Editing a minibinder against phosphopantetheine adenylyltransferase

Target, phosphopantetheine adenylyltransferase from Actinomycetes: MSCAICPGSFDPITLGHVDVVERAHRMFGNVIVAVARNSAKKYLFTDDERVQLAREAVAHIPNVTVELVDGLIADFAQKNNANAIVKGVRGSADYDSELPMSLLNRHLSGVETVFVMGEPSLAHIASSFVKELAQYGGPYEDLVPANVAHALKEKVNA

Starting binder: MTLKERYEKAFSEMSIEELRALLEEVERILAESGGDDSDEYDALRQAVSGDGEDISDFARWLAEYLRRLQ

Here is the predicted structure of the unmutated complex.
Amino acid sequence: MSCAICPGSFDPITLGHVDVVERAHRMFGNVIVAVARNSAKKYLFTDDERVQLAREAVAHIPNVTVELVDGLIADFAQKNNANAIVKGVRGSADYDSELPMSLLNRHLSGVETVFVMGEPSLAHIASSFVKELAQYGGPYEDLVPANVAHALKEKVNA
Amino acid sequence: MTLKERYEKAFSEMSIEELRALLEEVERILAESGGDDSDEYDALRQAVSGDGEDISDFARWLAEYLRRLQ
């Protein structure tokens, strides 16, 4: 069985992210959801919250683990003998933005980046849009897993 | 091998067009983000920053490398 890495902030994980993880699982079998750690970045959710929310959100998918990654994704991929980094794309702009760094990662460690087209109704869900909806009382519940919807409600009512 | 040396080895395997596209993307992300809430910034940091090193150093090294190819 092969191994894919799905990287991101997951602040929070959305149904778009879960869709990509499901597709990576079908292609590679084993998936590591690599949650970015950036000490200079102010996340809505803590490192532990982002990891736990993601674990719960993908628990229905076999052979998926969630790890906090505190270094180069190319090194993490090599350490785990990952066959690919898998990222979702929503259109040509996403591809154009991702290509230079994907090539850098290939040259750093040999890891390839595979782009998947997510389910159209889910592919346009961004964590930033979800956070904005939560802040202004908009309808976010259909955009995220149920555990995330609950966590967002608590963050904005705190 | 230092992080700078690792990157310069990778740069040597990339075309000038690829390196220019990479620099343009790095500079765009740094200029637009203020850079702290975007998935693009996190992806960049995971690709180019090691043990807390500043992305600005990576951008500078890449720009220096490109200048030497002229």

Every structure here is predicted, and every binding outcome is inferred from those predictions rather than measured.

1. Q: Might the A43E/L44P/Q46A candidate be expected to bind more poorly than its parent, the starting binder? A: Yes, far poorer binding is expected. In the parent's helix 3, L44 rests against target M101, A43 grazes target K87 and M101, and Q46 meets target A36 and I73. The candidate cannot be placed reliably. Proline may disrupt the helix and alanine may forfeit packing, but their effects are not separated.

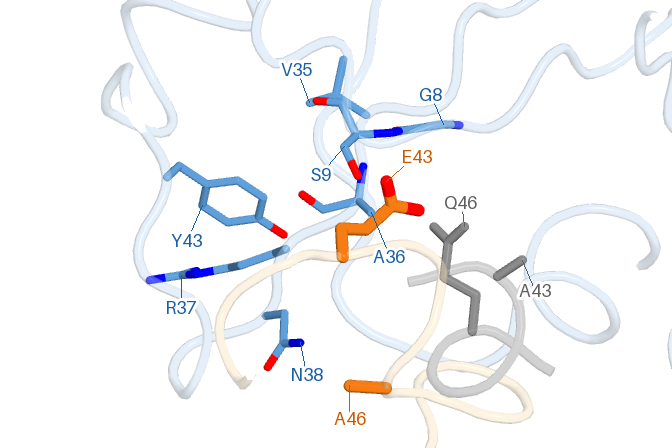
Q46A and A43E on the parent's pose near target G8, S9 and A36, with old side chains gray, new ones orange and target residues blue. These views use one predicted model apiece and draw its polar contacts as dashes; the text goes by what most predictions agree on, which may be fewer bonds.

2. Q: How is binding affected by F11N/L22E/D39S? A: Very negatively, according to the prediction, which finds no dependable pose. Binder L22, in helix 2, nestles among target P100, M101 and L104, so glutamate would probably force a charge into a greasy patch. Binder F11, in helix 1, only brushes target L104, and D39, in helix 3, has no lasting contact.

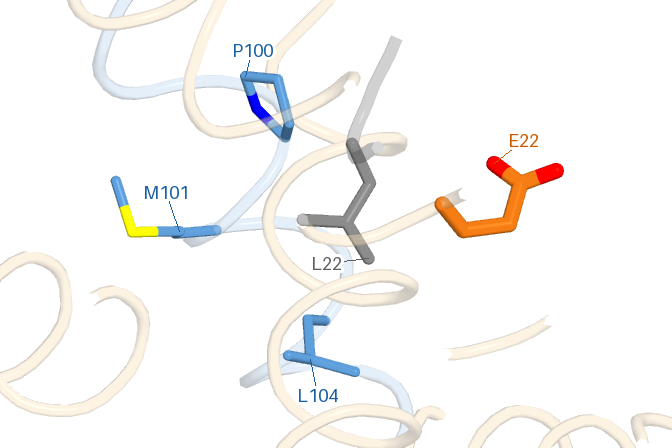
L22E on the parent's pose, beside target P100, M101 and L104.

3. Q: Is the binder improved by E40L/S49L? A: It appears not; predicted binding worsens greatly. The parent's E40, in helix 3, hydrogen-bonds to target S97, while its loop residue S49 skims target G71 and L72. Both polar side chains become hydrophobic, but without a trustworthy complex the cause stays open.

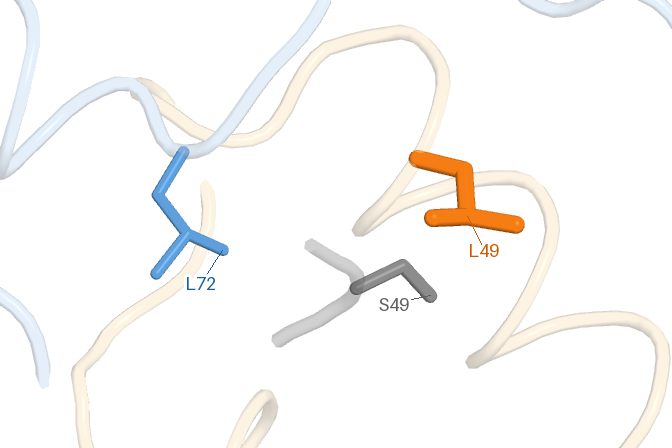
S49L on the parent's pose, beside target L72.

4. Q: Is E13R/S38D/Q46E worth making? A: Probably not; binding is predicted to fall steeply, leaving no clear placement. Binder E13, in helix 1, hydrogen-bonds to target H107, and the binder's loop residue S38 has no regular partner. Q46E keeps the side chain's shape but puts a charge against target A36 and I73, where shedding water could be costly.

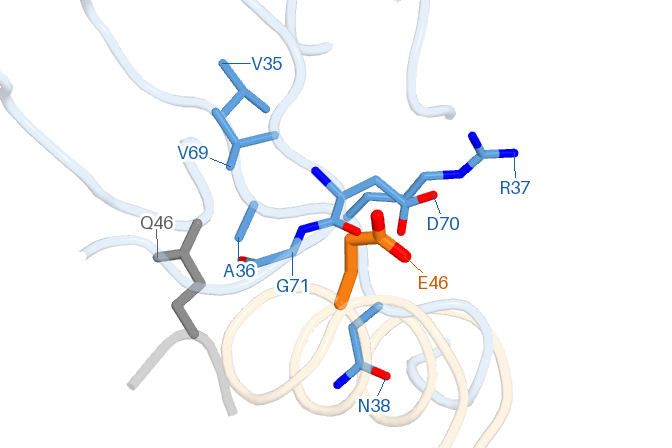
Q46E on the parent's pose, near target V35, A36 and D70.

5. Q: Would you expect E13L/D36E/D42E to loosen the binder's hold? A: No, the modelled hold is about unchanged. Binder L13 still leans on target H107 without the hydrogen bond. In helix 3, E42 keeps the salt bridge to target K41 but loses the hydrogen bond to target S9. Loop position 36, formerly just grazing target K41, gains a backbone hydrogen bond to it. These shifts may offset one another, and the starting binder remains the parent.

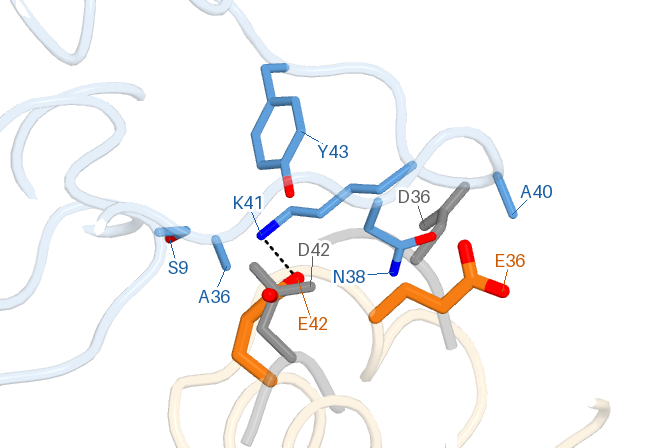
D42E and D36E near target S9 and K41.

6. Q: Does binding get worse or better with L3N/R45Y/A47T? A: Better, the prediction suggests. In helix 3, Y45 stays against target N38 but trades arginine's hydrogen bond to it for one to the backbone of target R37. Binder T47 meets target L104, where alanine met target M101. In helix 1, position 3 loses a faint contact with target L72. Elsewhere, binder D37 gains a salt bridge to target K131 and A43 settles against target M101, while E40 loses its hydrogen bond to target S97. Helix 3 may fit more snugly, though no single edit can be credited. This candidate becomes the parent.

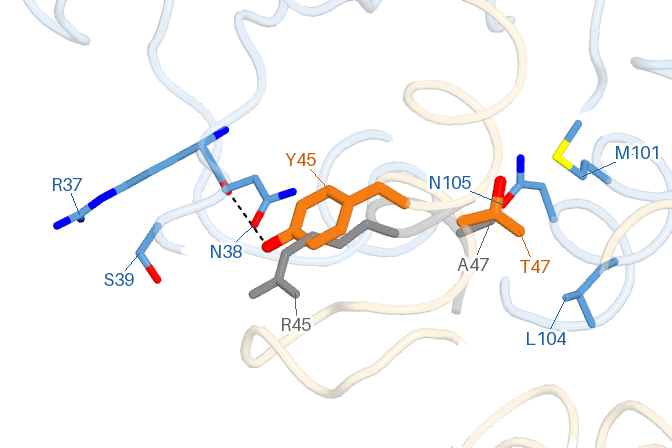
A47T and R45Y near target R37, N38, M101 and L104.

7. Q: Might R6Y/M14H be expected to weaken binding? A: Yes, much weaker binding is expected, with no settled pose. Tyrosine cannot reproduce the salt bridge from R6, in helix 1, to target D75. Histidine is also more polar and less flexible than the binder's loop residue M14, which lies against target L104 and H107. Either change could be responsible.

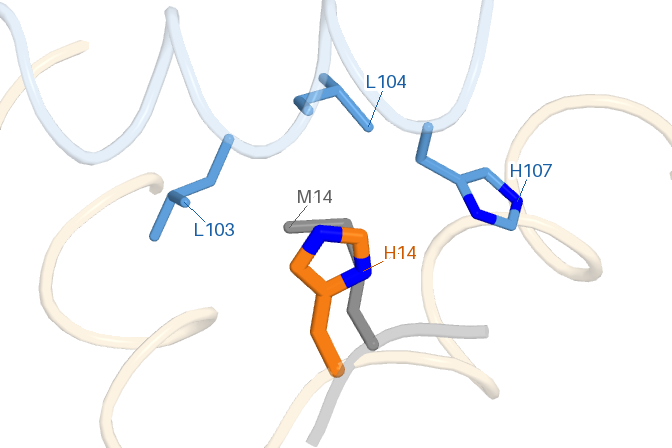
M14H near target L103, L104 and H107.

8. Q: How does A10G/Y45R/F58R affect binding? A: Negatively, by a wide predicted margin, and the placement becomes uncertain. Binder A10, in helix 1, fits against target H107 and L108; glycine removes that side chain and tends to destabilize helices. In helix 4, F58R puts a charge where a ring met target L104. Y45R restores a residue that the starting binder accommodates, so the other edits seem likelier causes.

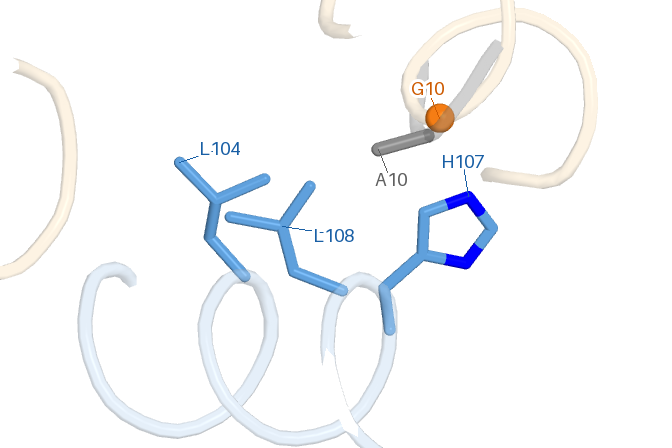
A10G near target L104, H107 and L108.

9. Q: Does D36N/V48R improve the binder? A: Apparently not; computed binding is far worse, and no convincing complex emerges. The parent's loop residue D36 contacts target K41, partly through a backbone hydrogen bond, and V48, in helix 3, lightly touches target L72 and L104. Arginine may be too bulky and charged for those leucines, while asparagine gives up a charge that complements the lysine.

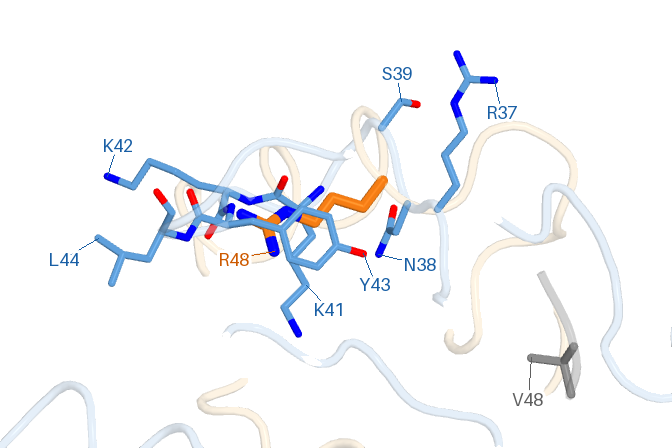
V48R on the parent's pose, with target R37, N38 and K41.

10. Q: Would E13Q/M14Y/Y45N be worthwhile? A: Probably not; a large drop in binding is predicted, with the pose unresolved. E13Q is a mild change beside target H107. More plausibly, tyrosine fits poorly where binder M14 adapts to target L104 and H107, or the short N45 cannot reach the backbone of target R37.

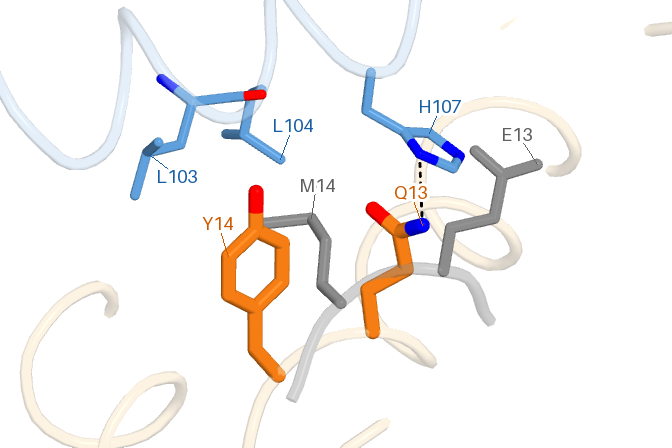
M14Y and E13Q near target L103, L104 and H107.

11. Q: Would you expect E13N/E40L to loosen the hold on the target? A: Yes, the predicted hold loosens sharply, and no reliable arrangement is found. In the parent, E13 rests on target H107, and E40 hardly reaches target S97. Binder E40 has already lost its hydrogen bond there, so that bond cannot be the reason, and these contacts explain little.

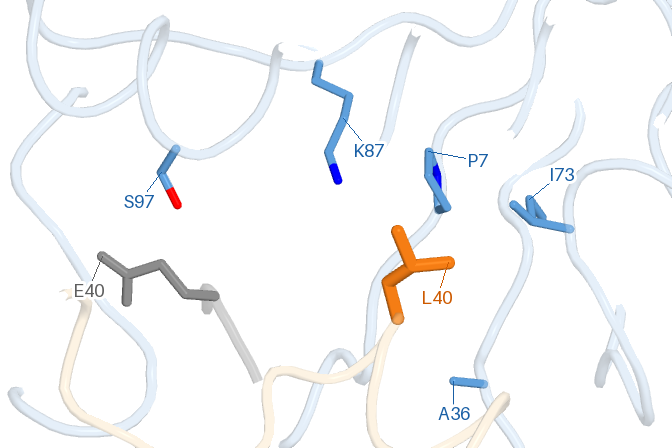
E40L on the parent's pose, with target I73, K87 and S97.

12. Q: Is binding worse or better with Y7F/D39E? A: Most likely far better, going by the prediction. In helix 1, F7 contacts target L72 and L108 just as tyrosine does, and dropping the hydroxyl may suit those leucines. Binder position 39, previously without a steady partner, now skims target H17, I125, A126 and S127. Binder D51 also gains a hydrogen bond from its backbone to that of target D70. These modest changes do not fully explain so large a gain, and neither edit is tested alone. Both are carried into the new parent.

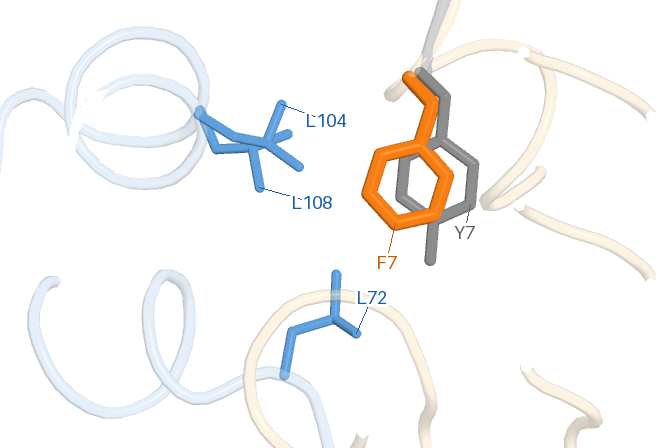
Y7F near target L72, L104 and L108.

13. Q: Might the E13K/D51N candidate bind more poorly? A: No; predicted binding is similar. Binder K13 lies against target H107, which glutamate only grazes, and binder F11 now meets target L104. In the loop, N51 keeps the backbone pairing with target D70 and removes a nearby like charge, but loses the hydrogen bonds to target S39. Relief and loss may cancel, and the parent is kept.

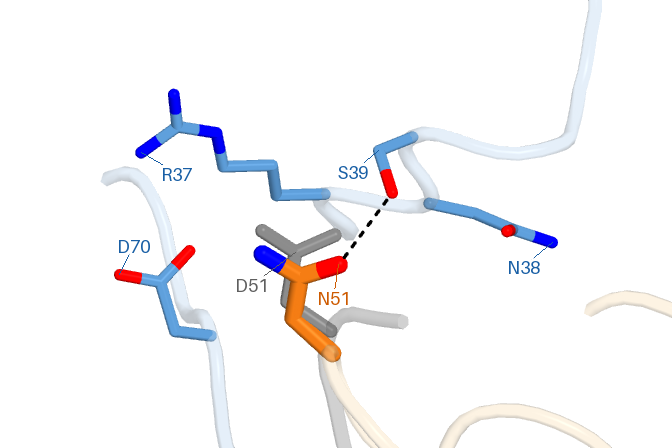
D51N near target S39 and D70.

14. Q: How is binding affected by K4R/E40L/V48A? A: Very negatively, as modelled. Position 4, in helix 1, makes no lasting contact either way. Binder L40 presses on target S97 and E98, polar neighbors that seem ill suited to leucine, and A48 loses valine's light touch on target L104. Binder E25 gains contact with target P100, but D51 loses its backbone pairing with target D70. Every candidate carrying E40L is predicted to fare badly, though always alongside other edits.

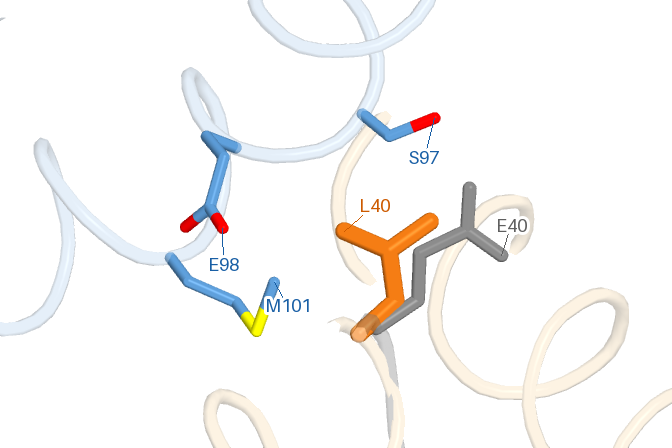
E40L near target S97, E98 and M101.

15. Q: Is the binder improved by D37Q/E39H/Y45L? A: It appears not; predicted binding worsens greatly as the pose shifts. Loop position 37 exchanges its salt bridge with target K131 for a hydrogen bond to target E98. Binder H39 moves against target G8 and A36, and L45 loses tyrosine's contacts with target R37 and N38. Binder E25 and R28 release target S97, and D36 loses its bond to target K41. New contacts, including a salt bridge from binder E40 to target K87, apparently cannot compensate.

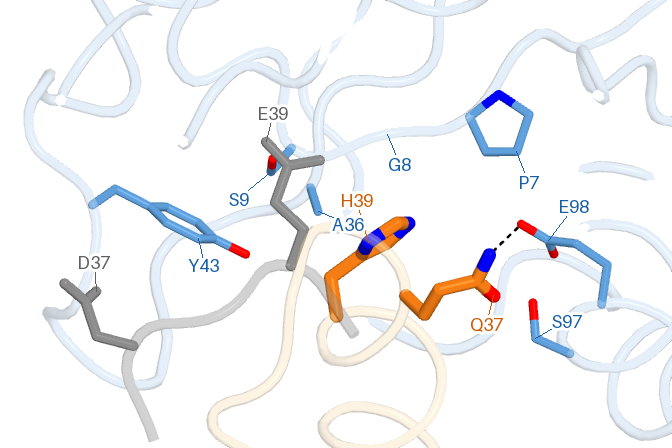
E39H and D37Q near target G8, A36 and E98, with the parent overlaid on the candidate's pose.

16. Q: Is D37Q/D42S worth trying? A: Probably not; binding is predicted to fall. Binder Q37 avoids the like charge of target D11 but gives up the salt bridge to target K131. Binder S42 loses the bridge to target K41 and scarcely reaches target S9. Hydrogen bonds from binder D36, Y45 and D51 to target K41, R37 and D70, respectively, also vanish, suggesting that one or both aspartates help seat this region.

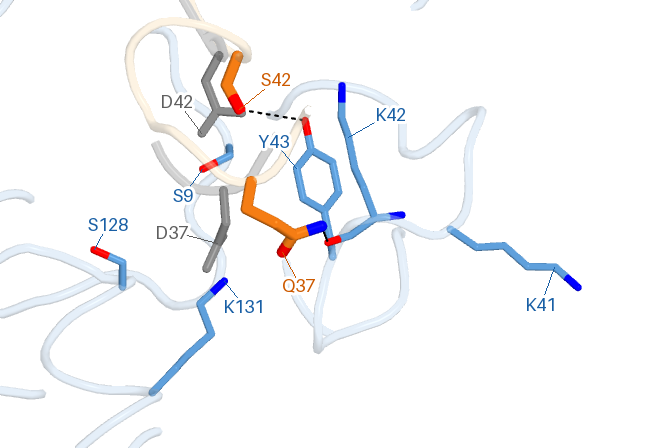
D42S and D37Q near target S9, K41 and K131.

17. Q: Would you expect M14K/E18L/G50N to loosen the binder's grip? A: Yes, the computed grip loosens greatly, leaving no credible pose. M14K brings a charge to target L104 and H107. In helix 2, E18L alters a contact with target L103. The binder's loop residue G50 skirts target D70, G71 and L72, where a side chain might crowd the backbone. Their individual effects are unknown.

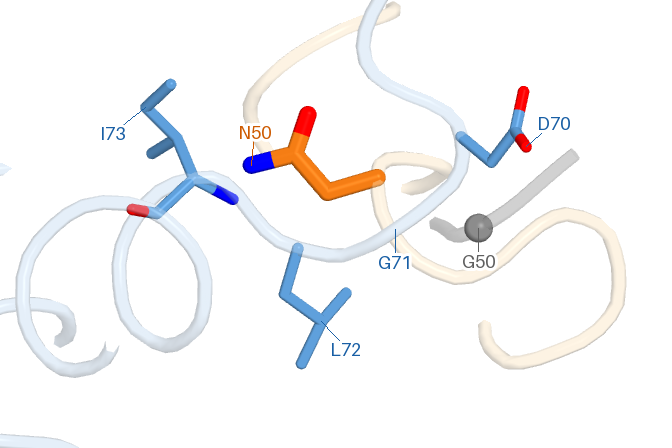
G50N on the parent's pose, near target D70, G71 and L72.

The best design is candidate 12, which carries L3N/Y7F/D39E/R45Y/A47T. It has a confidently modelled interface and is predicted to bind far better than the starting binder.

Its sequence: MTNKERFEKAFSEMSIEELRALLEEVERILAESGGDDSEEYDALYQTVSGDGEDISDFARWLAEYLRRLQ

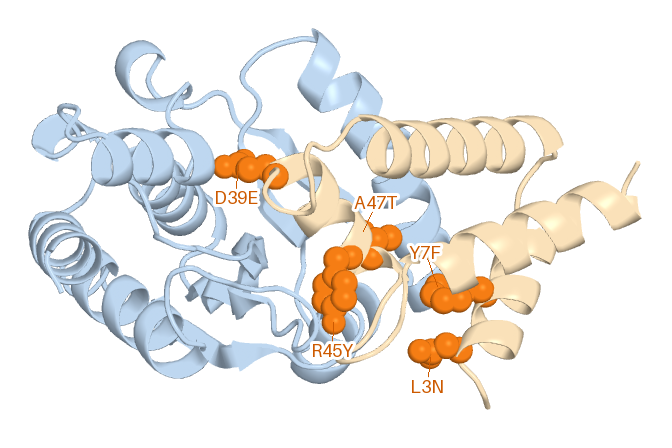
The final complex, with the target pale blue, the binder pale orange and side chains that differ from the start as orange spheres.

The predictions favor nonpolar cover for the target's P100, M101, L104, H107 and L108, supplied by binder F7, A10, M14, L22, A43, L44 and F58, together with the small T47. They also favor acidic side chains at binder positions 37 and 42, facing target K131 and K41, with Y45 and a neutral Q46 hydrogen-bonding to the target's backbone. Binder R6 pairs with target D75, binder E25 and R28 bond to target S97, and the backbone at binder position 51 pairs with target D70. There appears to be room for leucine or lysine at binder position 13, glutamate at 36 and 42, and asparagine at 51.

Because edits come in groups, the warnings are inferences. In the binder, the predictions disfavor charges at 22, 46, 48 and 58, proline in helix 3, leucine at 40, replacing M14 or Y45, and neutralizing the acids that face the target's lysines.